# Fitting an antibody to 6-carboxy-5,6,7,8-tetrahydropterin synthase

This site on the bacterial enzyme 6-carboxy-5,6,7,8-tetrahydropterin synthase mixes glutamates and arginines with aromatic and aliphatic side chains. The chemical problem for an antibody Fv is to cover the greasy surfaces without depriving nearby charges of water or a partner. All structures and binding effects described here are computed, not measured.

Target: MFRVTVTKSFSAAHALKIGGKCEDLHGHNFKVDVTVEGRKLSPEGLLIDFRDLKKWTVEVLDELDHKYLNELAPFSGDCATSERVARFIFESLAARMKGHAARIAEVTVWESDNARVSYTGETR

Starting design: VH: EVKLEESGGGLVQPGRSMKLSCVASGFIISLYAMNWVRQSPEKGLEWIAQITASFLGAETYYSDSVKGRFTISRDDSKSSVYLQMKNLRSEDMGIYYCTWGGSPFKNWGQGTSVTVSS VL: DVVMTQTPLSLPVSLGDQASISCRSSQSLQLAKGLNLLHWYLQKPGQSPKLLIHRASNRESGVPDRFSGSGSGTDFTLKISRVEAEDLGVYFCSQSLHKPPTFGGGTKLELK

Numbering runs sequentially along each chain. Antibody residues are marked VH or VL, and each variant is compared with the baseline, the best design so far.

## VH glutamine 50 to tyrosine and phenylalanine 55 to valine

Problem: Good or bad for predicted binding: VH Tyr50 together with Val55?

Solution: Very bad, and the baseline stays. In CDR-H2, VH Phe55 lies against target Pro74, Arg87 and Phe88, while VH Gln50 grazes target Ser76 and Gly77. The variant has no reliable pose. Valine may be too short to replace the ring, but tyrosine could also crowd the target loop.

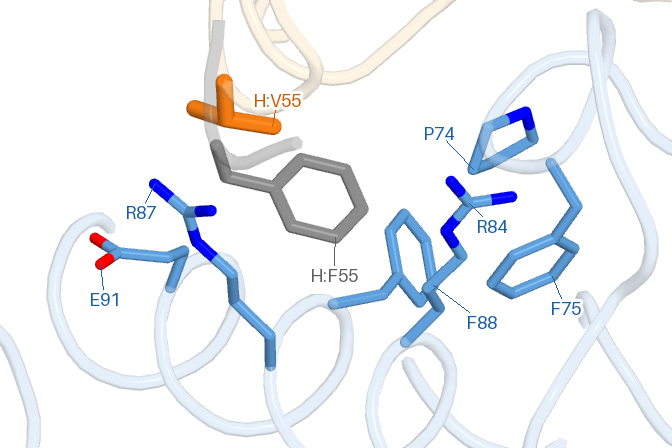
VH phenylalanine 55 to valine near target Pro74, Arg87 and Phe88, with the old side chain gray, the new one orange and target residues blue. Dashes in these pictures mark polar contacts in a single prediction; only those that persist from model to model count as bonds in the text.

## VH tyrosine 32 to phenylalanine and VL lysine 99 to arginine

Problem: Predict the consequence of VH Phe32 and VL Arg99 for target engagement.

Solution: Probably much weaker engagement. VH Tyr32, in CDR-H1, hydrogen-bonds to target Glu63 and rests on Ala73 and Pro74; VL Lys99 only brushes target Gly77. Phenylalanine lacks the hydroxyl for that bond, which may explain the uncertain docking, although the arginine could contribute.

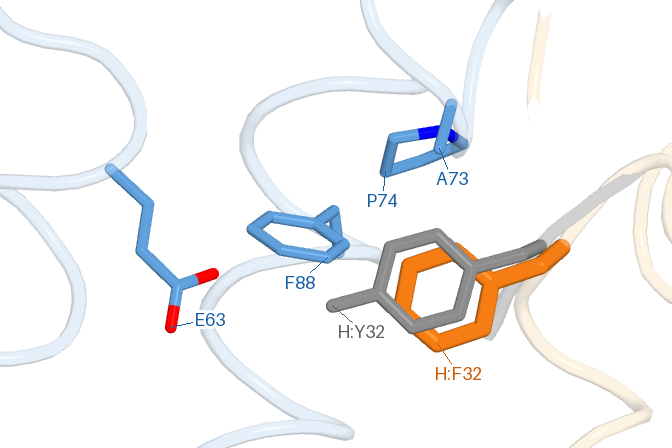
VH tyrosine 32 to phenylalanine beside target Glu63, Ala73 and Pro74.

## VH tyrosine 32 to phenylalanine, VH phenylalanine 55 to glutamate and VL alanine 32 to serine

Problem: Do VH Phe32, VH Glu55 and VL Ser32 improve complementarity with the target?

Solution: No, predicted binding worsens sharply. The hydroxyl that serves target Glu63 is again missing, and a carboxylate replaces the ring beside target Phe88. VL Ala32 has little contact to lose, just skimming target Leu25. No convincing pose emerges, and either VH replacement could be responsible.

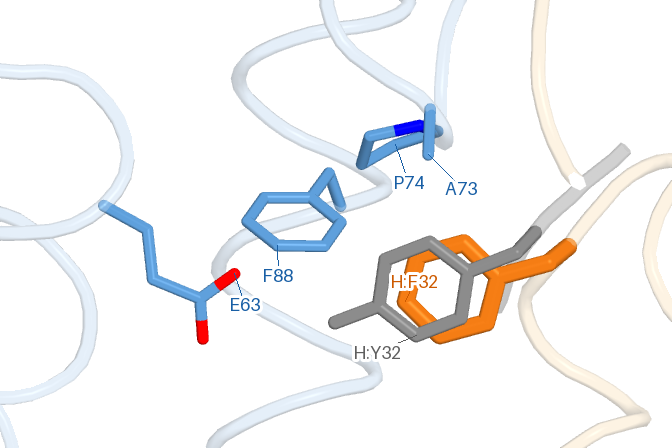
VH tyrosine 32 to phenylalanine near target Glu63 and Pro74, with the variant laid onto the earlier design's pose.

## VL leucine 35 to methionine

Problem: Good or bad for predicted binding: VL Met35?

Solution: Good, and this variant becomes the baseline. In CDR-L1, VL Leu35 touches target Leu25, whereas methionine reaches both Leu25 and Tyr68. Its longer, flexible, nonpolar chain plausibly spans this patch better. Elsewhere, VH Pro104 settles against target Glu71.

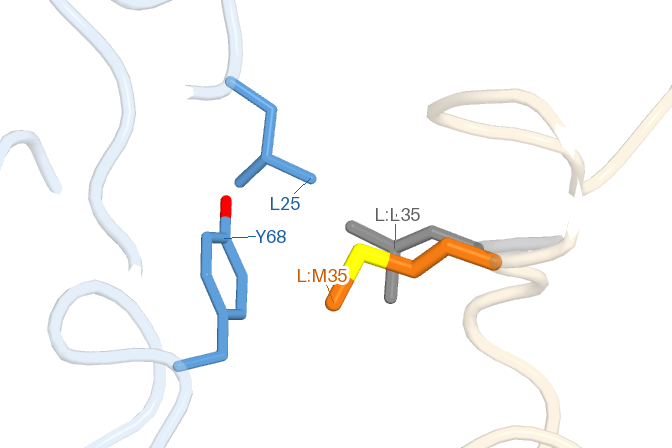
VL leucine 35 to methionine with target Leu25 and Tyr68.

## VH isoleucine 28 to lysine, VH leucine 31 to glutamine and VL leucine 31 to valine

Problem: What do VH Lys28, VH Gln31 and VL Val31 mean for target engagement?

Solution: Probably far weaker engagement. VH Leu31 sits on target Phe88, Glu91 and Ser92, VH Ile28 grazes target Ala95, and VL Leu31 leans on target Tyr68. Each replacement is more polar or smaller, so lost hydrophobic cover is a reasonable suspect, but the variant cannot be placed reliably.

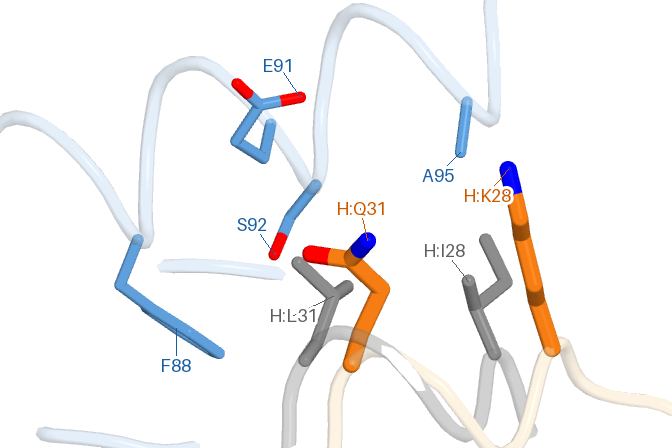
VH leucine 31 to glutamine and isoleucine 28 to lysine near target Phe88, Glu91, Ser92 and Ala95.

## VH tyrosine 32 to valine and leucine 56 to phenylalanine

Problem: Do VH Val32 and Phe56 make the interface more complementary?

Solution: No, modelled binding is much worse, with no dependable pose. Valine offers neither tyrosine's hydroxyl for target Glu63 nor its ring for Ala73, Pro74 and Phe88. Meanwhile, a bulkier group replaces VH Leu56 against target Arg84. The two effects cannot be separated.

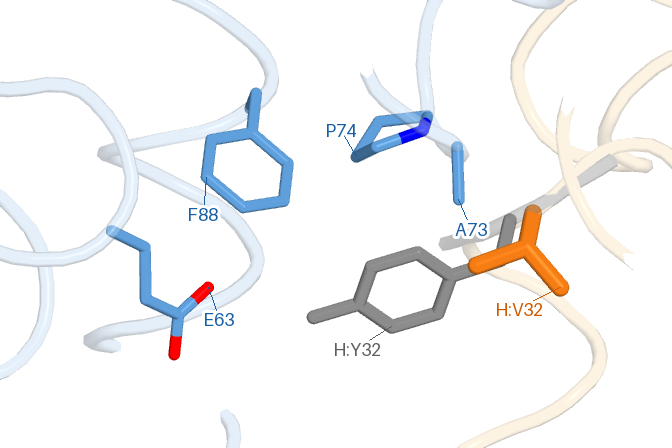
VH tyrosine 32 to valine among target Glu63, Ala73, Pro74 and Phe88.

## VH leucine 56 to phenylalanine, glycine 101 to proline and glycine 102 to leucine

Problem: Good or bad for predicted binding: VH Phe56, Pro101 and Leu102?

Solution: Very bad, leaving the docking unresolved. Both CDR-H3 glycines skim target Ala73, and VH Gly102 also approaches Glu71, Ser76 and Gly77. Proline restricts the backbone and leucine needs room, so the loop may no longer fit. The new ring near target Arg84 remains another suspect.

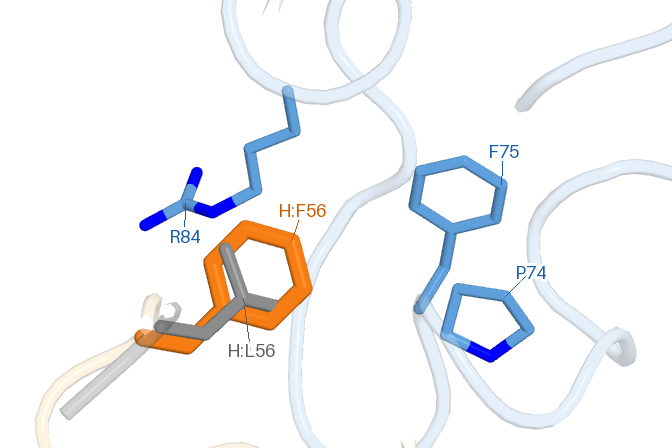
VH leucine 56 to phenylalanine near target Pro74, Phe75 and Arg84.

## VL leucine 31 to isoleucine

Problem: Predict how VL Ile31 affects target engagement.

Solution: Probably no real change, so the baseline keeps leucine. Both isomers lie against target Tyr68, suggesting that the ring accepts either branching pattern in a nonpolar side chain of this size.

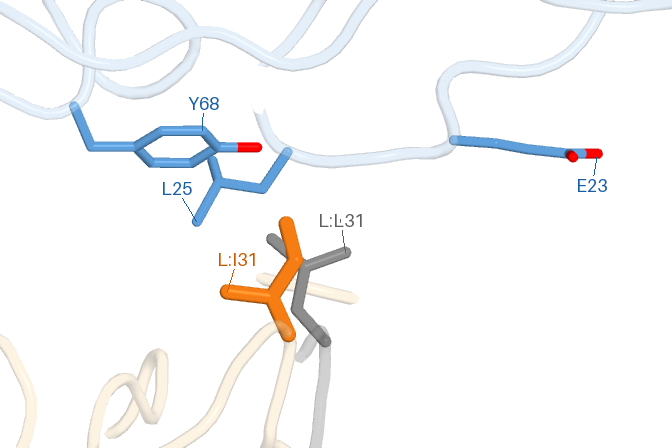
VL leucine 31 to isoleucine with target Glu23, Leu25 and Tyr68.

## VH leucine 31 to glutamine and VL histidine 39 to arginine

Problem: Do VH Gln31 and VL Arg39 improve complementarity?

Solution: No, expected binding falls steeply, and no trustworthy pose remains. Glutamine again puts an amide where leucine covers target Phe88, Glu91 and Ser92. VL His39 only grazes target Glu71, and arginine, despite its attractive charge, may be too long. Neither replacement is tested alone.

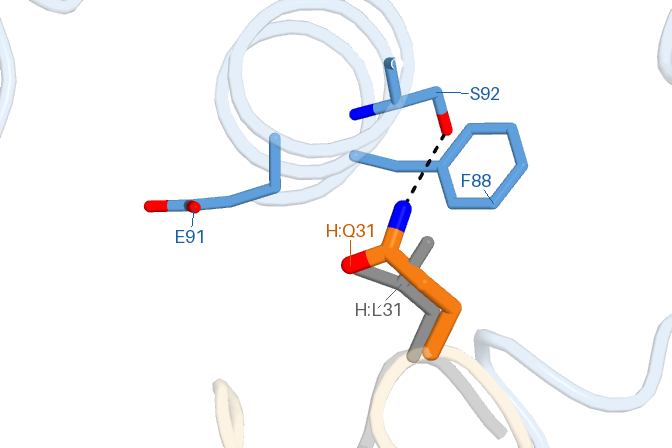
VH leucine 31 to glutamine beside target Phe88, Glu91 and Ser92.

## VH alanine 33 to glycine, VH glycine 101 to asparagine and VL leucine 29 to valine

Problem: Good or bad for predicted binding: VH Gly33, VH Asn101 and VL Val29?

Solution: Neither, and none is carried forward. VH Gly33 loses alanine's contact with target Ser76 but keeps the main-chain hydrogen bond to Ala73, which needs no side chain. VH Asn101 merely brushes target Leu72 and Ala73, and VL position 29 makes no lasting contact either way. VH Leu56 gains contact with target Phe75, so small effects may cancel.

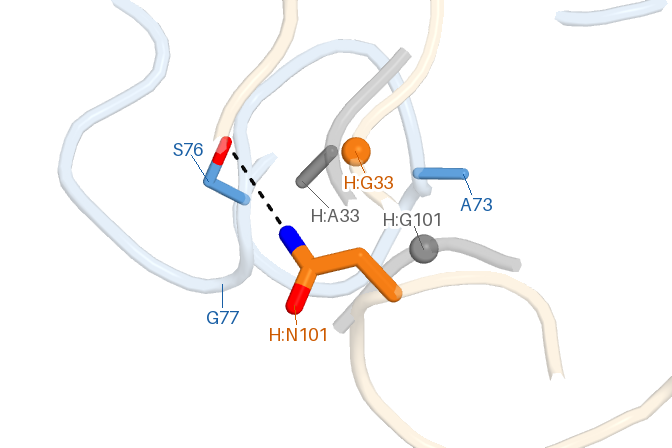
VH glycine 101 to asparagine and alanine 33 to glycine near target Ala73, Ser76 and Gly77.

## VH leucine 56 to lysine

Problem: Predict the consequence of VH Lys56 for target engagement.

Solution: Probably much weaker engagement. Leucine presses against target Arg84, and this replacement alone leaves the pose uncertain. Lysine likely brings a repelling positive charge while giving up compact nonpolar packing.

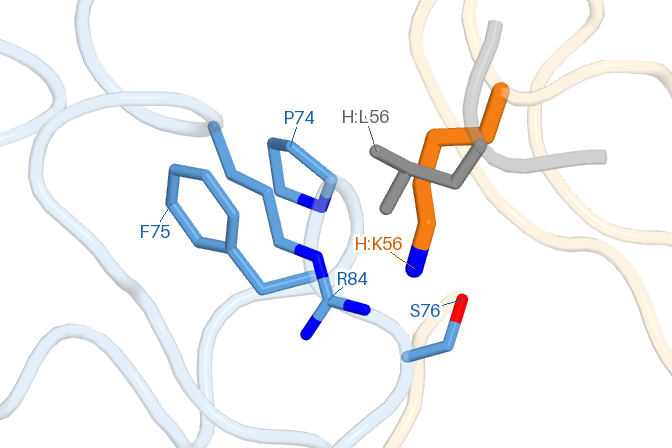
VH leucine 56 to lysine near target Phe75 and Arg84.

## VH glycine 102 to serine

Problem: Does VH Ser102 improve complementarity at the interface?

Solution: No, predicted binding worsens. Where glycine lightly touches the target, serine hydrogen-bonds to the backbone of target Glu71 and meets Ser76. However, VL Met35 loses target Tyr68. Even a small side chain here may shift the fit, so a new hydrogen bond need not pay off.

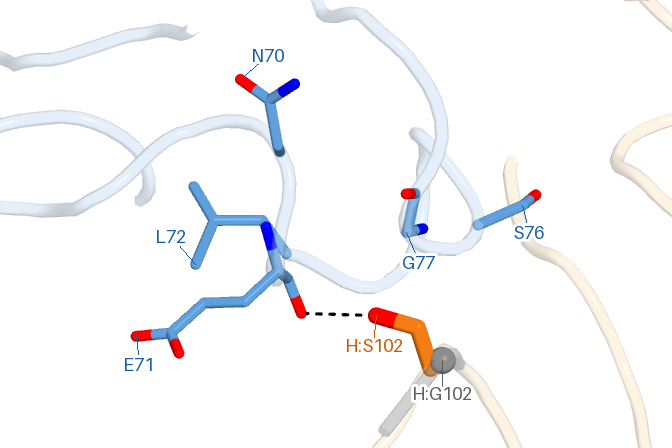
VH glycine 102 to serine beside target Glu71, Ser76 and Gly77.

## VH alanine 53 to leucine and serine 103 to aspartate

Problem: Good or bad for predicted binding: VH Leu53 and Asp103?

Solution: Very bad, with no credible pose. VH Ala53 just reaches target Pro74, and VH Ser103 just reaches target Glu71. Leucine may crowd the proline, aspartate may repel the glutamate, or both.

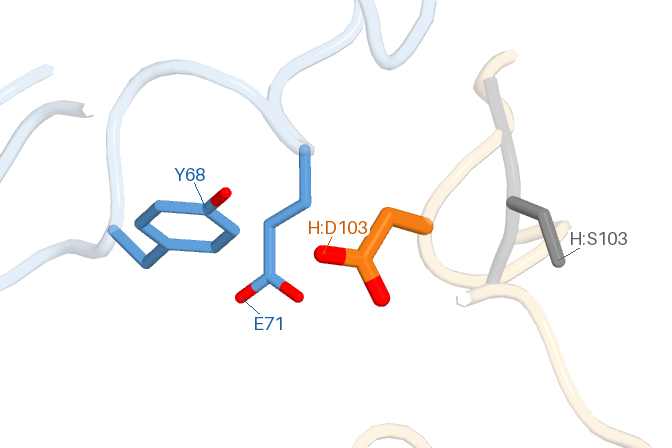
VH serine 103 to aspartate near target Tyr68 and Glu71, with the variant laid onto the earlier design's pose.

## VH phenylalanine 55 to tryptophan and VL leucine 97 to arginine

Problem: What do VH Trp55 and VL Arg97 mean for target engagement?

Solution: Probably stronger engagement, and both enter the baseline. VH Phe55 contacts target Arg87 and Phe88; tryptophan also covers Pro74, Phe75, Arg84 and Glu91, keeping the hydrogen bond from its backbone to Arg87. In CDR-L3, VL Leu97 has no stable contact, whereas arginine forms a salt bridge with target Glu23. The broader ring and the charge pairing both plausibly help, in unknown proportions.

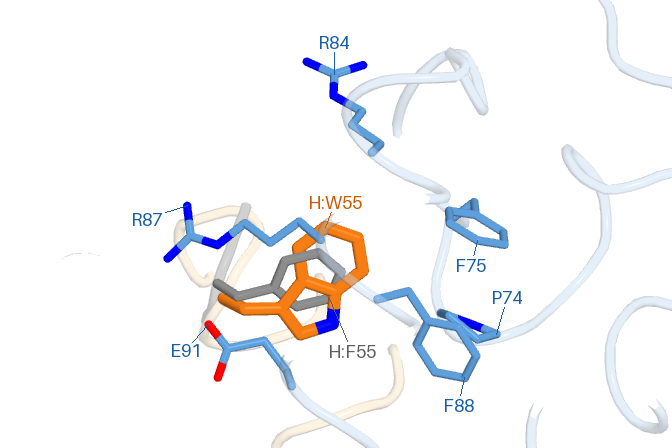
VH phenylalanine 55 to tryptophan among target Pro74, Phe75, Arg84, Arg87, Phe88 and Glu91.

## VH alanine 33 to glycine, serine 103 to glycine and lysine 106 to proline

Problem: Do VH Gly33, Gly103 and Pro106 improve complementarity?

Solution: Yes, predicted binding improves, and all are kept. VH Gly33 preserves the main-chain bond to target Ala73, VH Gly103 grazes target Glu71 as serine does, and VH position 106 still has no steady contact. These contacts do not explain the gain. However, neighboring VH Gly102 gains a backbone-to-backbone hydrogen bond with Glu71, perhaps because CDR-H3 adjusts its shape.

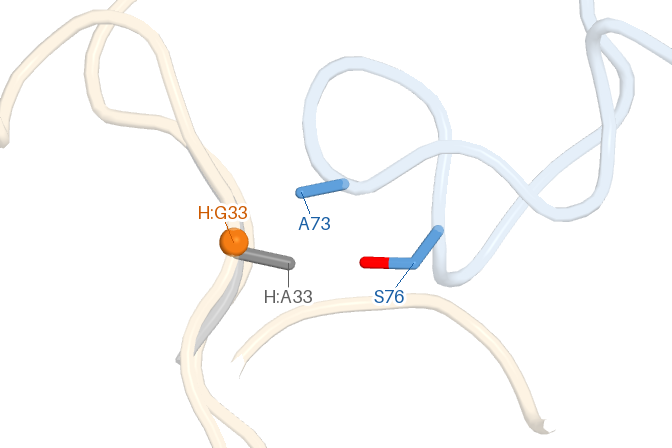
VH alanine 33 to glycine beside target Ala73 and Ser76.

## The final design

This last variant is the best overall, with a confidently modelled interface and far better predicted binding than the start. It carries VH Gly33, Trp55, Gly103 and Pro106, plus VL Met35 and Arg97.

Final design: VH: EVKLEESGGGLVQPGRSMKLSCVASGFIISLYGMNWVRQSPEKGLEWIAQITASWLGAETYYSDSVKGRFTISRDDSKSSVYLQMKNLRSEDMGIYYCTWGGGPFPNWGQGTSVTVSS VL: DVVMTQTPLSLPVSLGDQASISCRSSQSLQLAKGMNLLHWYLQKPGQSPKLLIHRASNRESGVPDRFSGSGSGTDFTLKISRVEAEDLGVYFCSQSRHKPPTFGGGTKLELK

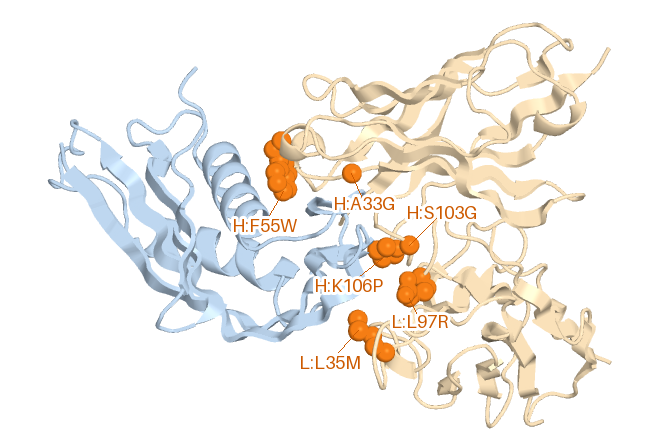
The whole final complex, with the target pale blue, the binder pale orange and side chains that differ from the start as orange spheres.

## What this target wants

The predictions favor a broad aromatic at VH 55 over target Pro74, Phe75, Arg87 and Phe88, and tyrosine at VH 32 to hydrogen-bond with target Glu63. They favor leucine at VH 31 against target Glu91 and Ser92, and at VH 56 against target Arg84. Glycines suit VH 33 and 102, whose backbones pair with target Ala73 and Glu71, respectively.

Around target Leu25 and Tyr68, the models favor nonpolar side chains: VL Met35, VL Leu37, and leucine or isoleucine at VL 31. VL Arg55 and Arg97 supply positive partners for target Glu71 and Glu23, respectively.

The clearest replacements to avoid are VH Lys56 and VH Ser102, each predicted to hurt on its own. Losing the VH Tyr32 hydroxyl or the VH 55 ring, making VH 31 polar, and placing an acid near target Glu71 also look unfavorable, though that evidence comes only from combined replacements.